Engineer: The target is a helix-turn-helix transcriptional regulator from Polaribacter: MLLEEKAEKVRKRIRSTRLEKEFTQDYVGQKLGVSQKTYHRLENGKSQLKVEILFRLAIVLEVNASYFLEI

The starting nanobody, numbered sequentially along its chain, is: EVQLVESGGGLVQPGGSLRLSCTTSTSLSSLFLVGWYRQAPGKQRELVASIFTSGRLRYADSMKGRFTISRDNARNTVFLEMNNLTTEDTAVYYCNALTVNDDGDLDRYWGQGTQVTVSS

Predicted complex (target, then binder):
């Protein structure tokens, strides 16, 4: 599996977790201290998904960070 | 745009049962989930139960065991069966639907609500 495909699967898992919690992009952005537009870029592959952000997302979405990597 | 029409509310005695219905203007398969929220006077709207397109169910912890959500895909209808009702279940019950838009975000739709009153 190419690195780009792995990153896309991680992003899809983040998105599905957010949707499962019924959280809007704006709500998650607020919890991360970023705008809805900034969060949209993270979730959709238009900005880098750094490790620090992954851990912060795990807190916001109430899962272990390892969950996002079980692609 | 998704339109939601609730029915089945009314007056019932403690210990009684009611079945609420929510008919959607679109196929249930086109929705991410359909669910029920309720709002008692002076309180915030709270989740009761949801059914996802996949068929997976979600209940608020306090509702589990007394309330059952189900669906009839052919009739675009979602049901909430409420059993062993108490006065604390008195509220307006709203049908709610979510779609996922092109940006991957949620669009939320509400019905007008149906009153459930539990009183002796």
């Amino acid at each position: 599996m190419l690195l780009e495909e792995k990153a896309e699967k991680v992003r899809k898992r983040i998105r599905s977790t957010r949707l499962e919690k019924e959280f809007t992009q704006d709500y998650v952005g607020q919890k991360l201290g970023v705008s809805q537009k900034t969060y949209h870029r993270l979730e959709n592959g238009k900005s880098q998904l750094k490790v620090e952000i992954l851990f912060r997302l795990a807190i916001v979405l109430e899962v272990n960070a390892s969950y996002f990597l079980e692609i | 745009e998704v339109q939601l029409v609730e029915s089945g509310g009314g007056l019932v005695q403690p210990g009684g049962s009611l079945r609420l219905s929510c008919t959607t203007s679109t196929s249930l398969s086109s929705l991410f989930l359909v669910g029920w929220y309720r709002q008692a006077p002076g309180k915030q709207r709270e989740l009761v139960a949801s059914i996802f397109t996949s068929g997976r169910l979600r209940y608020a912890d306090s509702m589990k065991g007394r309330f059952t959500i189900s669906r009839d895909n052919a009739r675009n209808t979602v049901f909430l069966e409420m059993n062993n009702l108490t006065t604390e279940d008195t509220a307006v019950y709203y049908c709610n639907a979510l779609t996922v838009n092109d940006d991957g975000d949620l669009d939320r739709y509400w019905g007008q609500g149906t009153q459930v009153t539990v009183s002796s």

Analyst: All structures and outcomes here are computed predictions rather than measurements, so real binding may differ.

Engineer: The first round makes F52→M and G104→F in the binder. F52, in CDR2, rests against target E20, and the backbone of G104, in CDR3, hydrogen-bonds to target R18. Is this variant a stronger binder?

Analyst: No, it's predicted to be weaker. Both contacts survive and F104 reaches target R15, but binder Y37 loses its hydrogen bond to target E22, and binder R58 its salt bridge to E20. Neither mutation can be blamed alone. The starting design remains our template, the best so far.

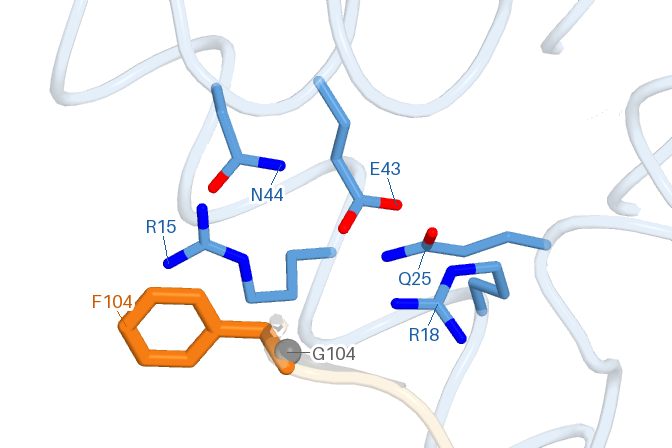
G104→F beside target R15, R18 and N44, with the old side chain gray, the new one orange and target residues blue. Only one of the repeated predictions is pictured each time, with dashes for its possible hydrogen bonds; the text goes by what most predictions agree on, which may be fewer bonds.

Engineer: In CDR2, R58 forms salt bridges with target E20 and E22 and hydrogen-bonds to E20's backbone. Rank R58→L against the template: which binds more strongly?

Analyst: The template, by a wide predicted margin. The variant has no reliable placement on the target, probably because leucine cannot pair with those glutamates.

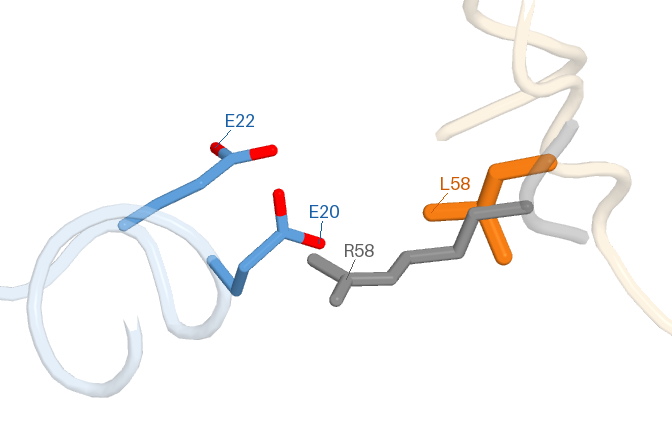
R58→L with target E20 and E22.

Engineer: In CDR3, D103 lies against target H40 and bonds through its backbone to Q25. D105 forms a salt bridge with target R18, touches T24 and Q25, and bonds to Q25's backbone. Do D103→P and D105→E improve complementarity?

Analyst: No, modelled binding worsens sharply, leaving the new contacts uncertain. Proline may distort the loop, or the longer glutamate may misplace its charge; this pair doesn't separate the effects.

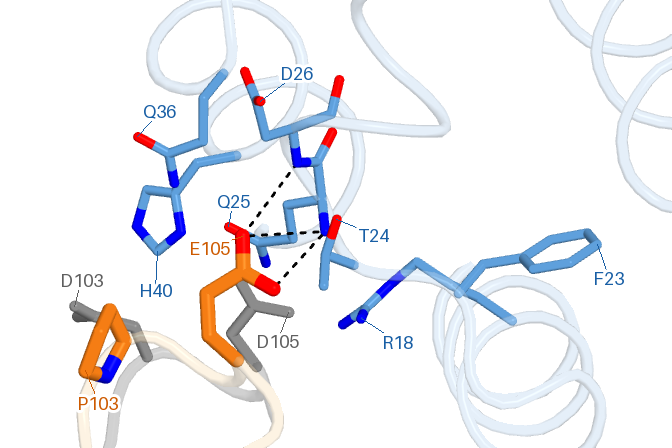
D103→P and D105→E near target R18, T24, Q25 and H40.

Engineer: Say we engineer in D105→S alone, replacing the partner of target R18. Gain, loss, or no real change?

Analyst: A large predicted loss, with no dependable bound structure. Serine can hydrogen-bond but is shorter and neutral, which suggests that the aspartate's carboxylate matters.

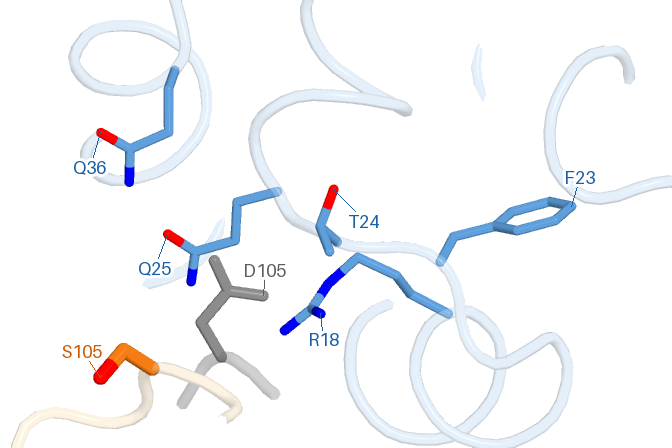
D105→S, overlaid on the template's pose, with target R18, T24 and Q25.

Engineer: F32, in CDR1, touches target L19. In CDR2, T53 has no consistent partner and R56 forms a salt bridge with target E20. Which direction does affinity move with F32→H, T53→R and R56→K?

Analyst: Steeply downward in the prediction, and the binding mode is unresolved. Histidine may cover the hydrophobic L19 poorly, but lysine's shorter reach or the added arginine could also be responsible.

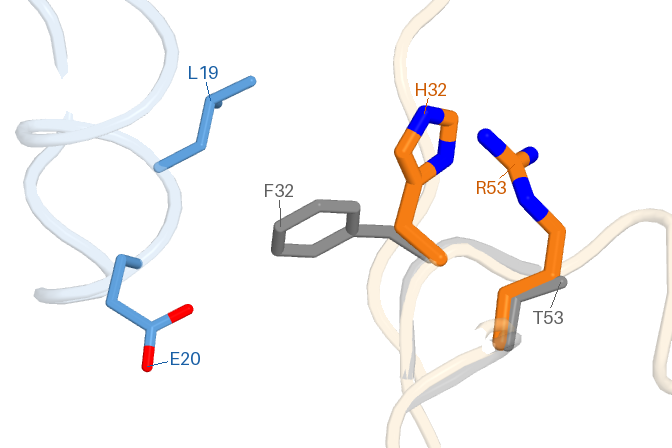
F32→H and T53→R, overlaid on the template's pose, with target L19 and E20.

Engineer: F32→R and D105→Q change the residues facing target L19 and R18, respectively. Is this variant worth synthesizing for tighter binding?

Analyst: No, it's expected to bind far worse, and no clear interface emerges. Arginine brings charge to a hydrophobic contact, while glutamine removes the charge opposite R18. Either could be costly.

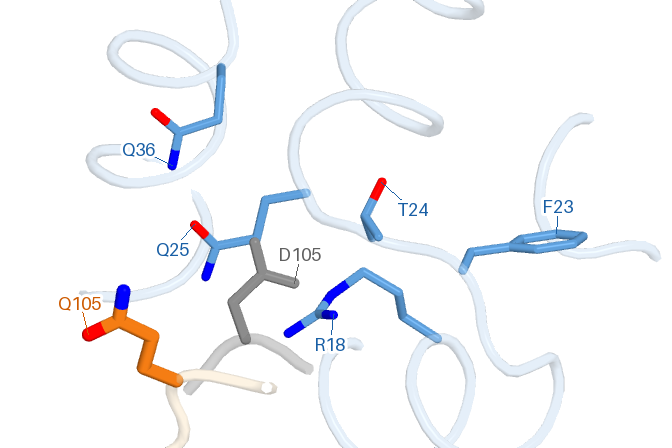
D105→Q, overlaid on the template's pose, with target R18, T24 and Q25.

Engineer: L33, in CDR1, sits against target E22, while D103 contacts target H40 and Q25. Do L33→N and D103→N make a stronger binder?

Analyst: No, it's predicted to bind about as well, so the template stays. N33 hydrogen-bonds to E22, and N103 keeps the aspartate's contacts, suggesting that charge is dispensable there. Binder Y37 loses its bond to E22 and F52 its packing against E20, which may offset the new bond.

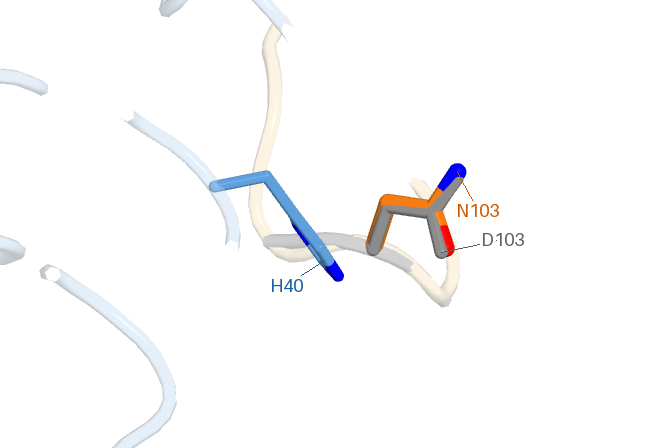
D103→N beside target H40.

Engineer: In CDR3, V100 and L106 both lean on target L19, and L106 also touches target E22. How does V100→F with L106→E rank against the template?

Analyst: The template is predicted to bind much more strongly. The variant's contacts can't be assigned, but phenylalanine may crowd L19, and glutamate would put negative charge beside both that leucine and the acidic E22.

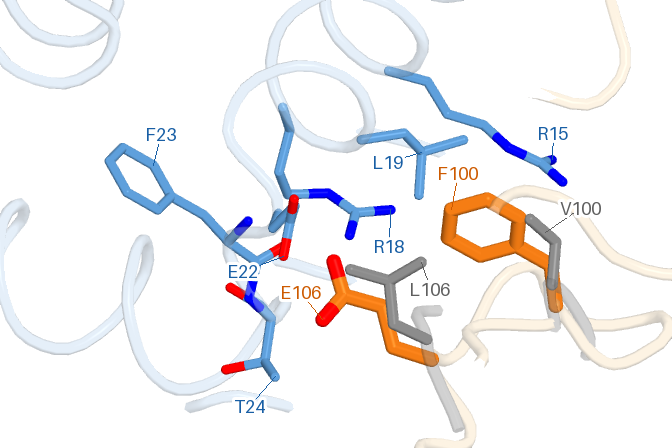
V100→F and L106→E, overlaid on the template's pose, with target R18, L19 and E22.

Engineer: Binder F32 meets target L19, L33 meets E22, and R58 pairs with E20 and E22. Do F32→W, L33→R and R58→Y improve the fit?

Analyst: No, computed binding is far worse, with no trustworthy arrangement of the complex. Losing R58 is a plausible cause, given the leucine result there, though added bulk in CDR1 could contribute.

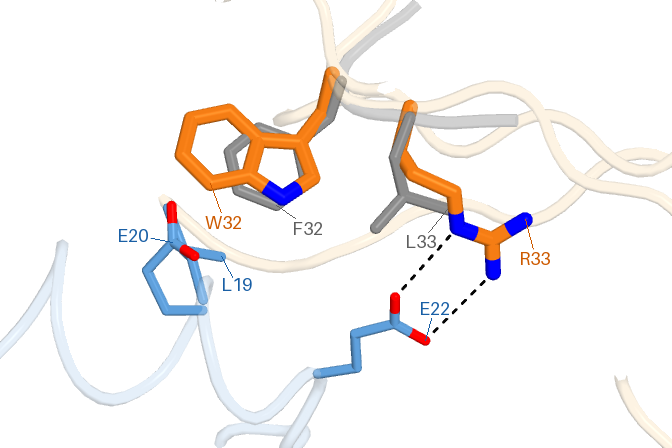
F32→W and L33→R with target L19, E20 and E22.

Engineer: Say we introduce D105→V, where the aspartate meets target R18, T24 and Q25. Gain, loss, or no real change?

Analyst: A heavy loss is predicted, and the placement is uncertain. Valine is roughly the same size as aspartate, so filling the space seems insufficient without the salt bridge and side-chain hydrogen bond.

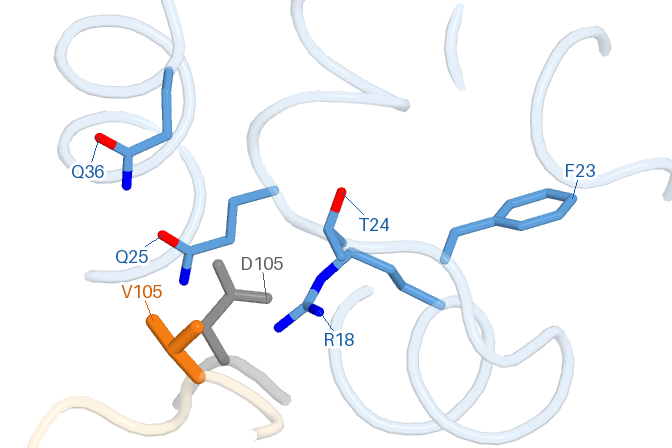
D105→V, overlaid on the template's pose, with target R18, T24 and Q25.

Engineer: L33→S replaces the leucine lying against target E22. Which way does affinity move?

Analyst: Predicted affinity stays about where it is. Binder S33 and S50 now hydrogen-bond to E22, and F52 touches it. However, Y37 loses its bond to E22, while R58 gives up its E20 salt bridge and shifts its hydrogen bond from the backbone of E20 to that of target K21. These changes may cancel out. The starting design is still the template.

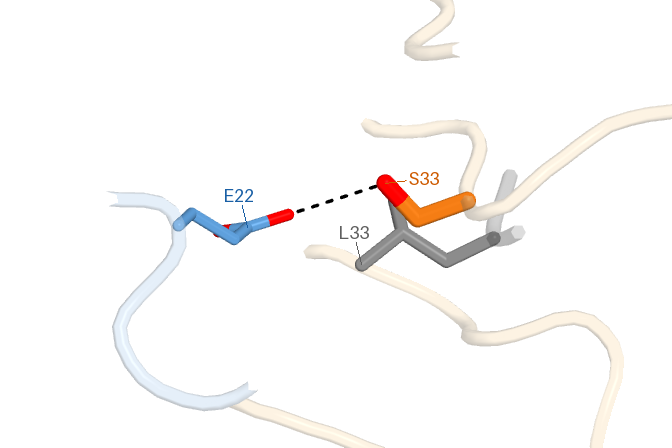
L33→S beside target E22.

Engineer: F32 covers target L19, and S50, in CDR2, only grazes target E22. Is F32→Q with S50→G worth making for tighter binding?

Analyst: No, it's predicted to bind worse, and its interface is poorly defined. Glutamine may be too polar for L19, or glycine may loosen CDR2.

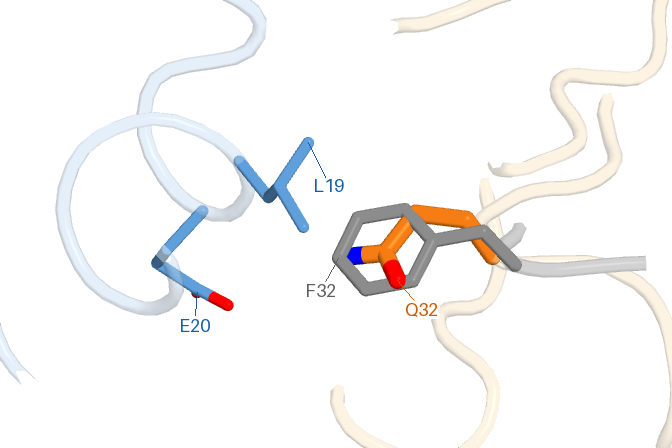
F32→Q with target L19 and E20.

Engineer: Binder F52 touches target E20, D103 contacts H40 and Q25, and G104's backbone bonds to R18. Do F52→Q, D103→Q and G104→N give a stronger binder?

Analyst: Yes, it's predicted to be stronger, and it becomes the template. Q103 keeps the old contacts and adds a hydrogen bond to target H40. N104 keeps the R18 bond, lies against target R15, and hydrogen-bonds to N44 and, through its backbone, Q25. Q52 only brushes E20, binder Y37 loses its E22 bond, and R58 loses its salt bridge and hydrogen bond with E20. The new CDR3 bonds plausibly outweigh those losses, though no mutation is isolated.

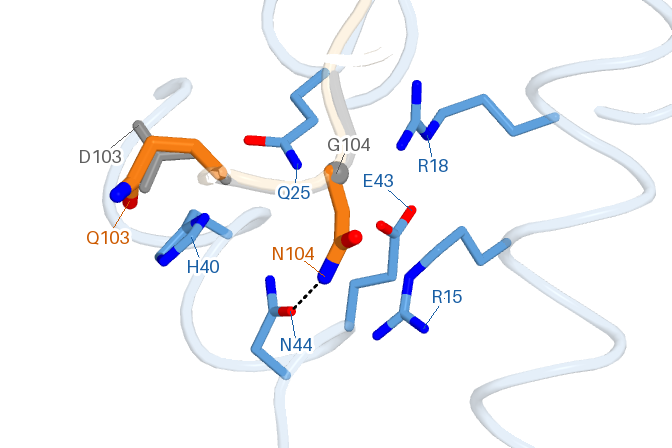
D103→Q and G104→N with target R15, R18, Q25, H40 and N44.

Engineer: L98, in CDR3, presses against target E22. Rank L98→A against this new template: which binds more strongly?

Analyst: The variant appears stronger in the prediction, so A98 is carried forward. It makes no lasting contact itself, but binder S50 and Q52 now hydrogen-bond to E22, and Q52 also bonds to target E20's backbone. Trimming the leucine may let E22 settle among polar partners.

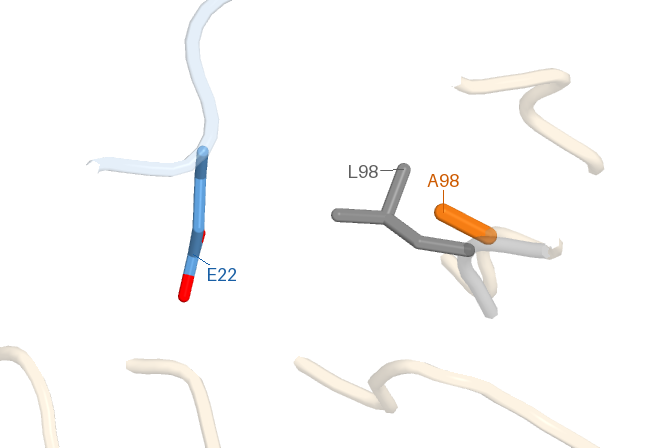
L98→A near target E22.

Engineer: D105 still pairs with target R18 and contacts T24 and Q25. Does D105→L improve complementarity?

Analyst: No, predicted binding worsens greatly, without a convincing docked structure, so D105 stays. Like serine and valine, leucine lacks the carboxylate that this site appears to need.

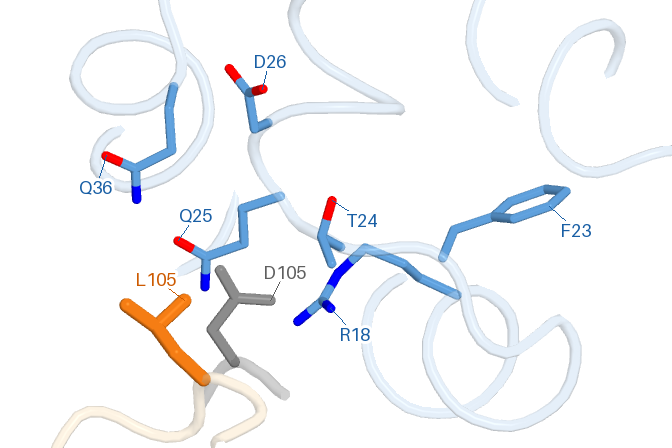
D105→L, overlaid on the template's pose, with target R18, T24 and Q25.

Engineer: In CDR1, L31 has no regular target contact, and L33 rests on target E22. Say we combine L31→I and L33→S. Gain, loss, or no real change?

Analyst: A predicted gain, and both are kept. S33 hydrogen-bonds to E22, while I31 still has no steady partner. L33→S alone is neutral in the starting design, so serine may benefit from the remodelled surroundings of E22, or I31 may help indirectly. The contacts don't settle which.

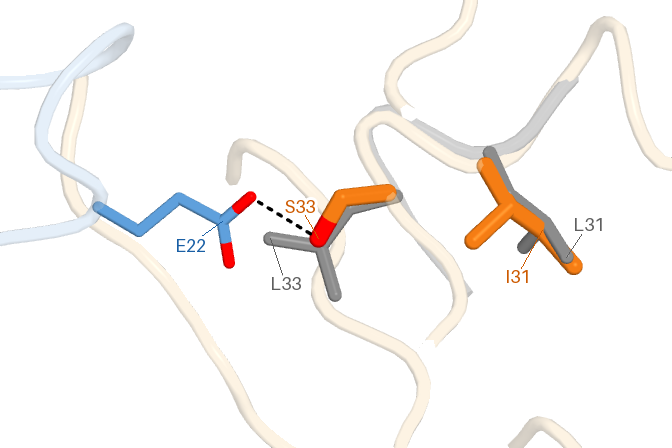
L31→I and L33→S with target E22.

Engineer: Which design is best overall?

Analyst: The one combining L31→I, L33→S, F52→Q, L98→A, D103→Q and G104→N. It has a confidently modelled interface and is predicted to bind far better than the start: EVQLVESGGGLVQPGGSLRLSCTTSTSLSSIFSVGWYRQAPGKQRELVASIQTSGRLRYADSMKGRFTISRDNARNTVFLEMNNLTTEDTAVYYCNAATVNDQNDLDRYWGQGTQVTVSS

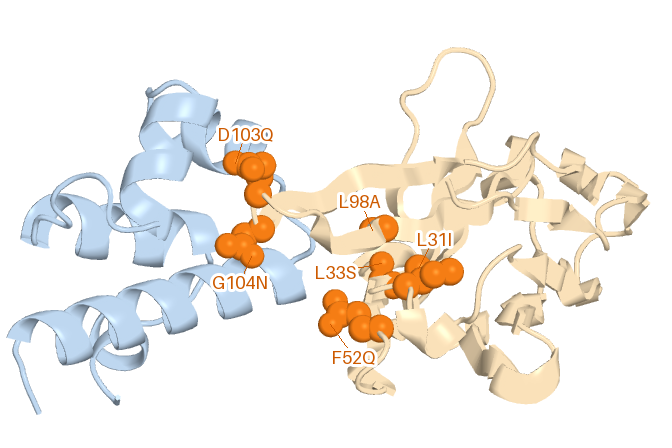
The whole final complex, with the target pale blue, the binder pale orange and side chains that differ from the start as orange spheres.

Engineer: What does this target want from a binder?

Analyst: Most clearly, the predictions favor aspartate at binder position 105, facing target R18 and the Q25 backbone, and arginine at 58, by the target's glutamates. Around target E22, they favor the positive charges of binder R58 and R108, hydrogen bonds from S33, S50 and Q52, and a small residue at 98. Binder R56 supplies the salt bridge to target E20.

Target L19 appears to prefer hydrophobic cover from binder F32, V100 and L106. Amides at binder 103 and 104 seem to suit target H40, R15 and N44. Both conclusions rest on combined mutations, so they are less certain for any one position.

The predictions argue against replacing D105 or R58 and, more tentatively, against putting polar, charged or bulkier side chains next to target L19.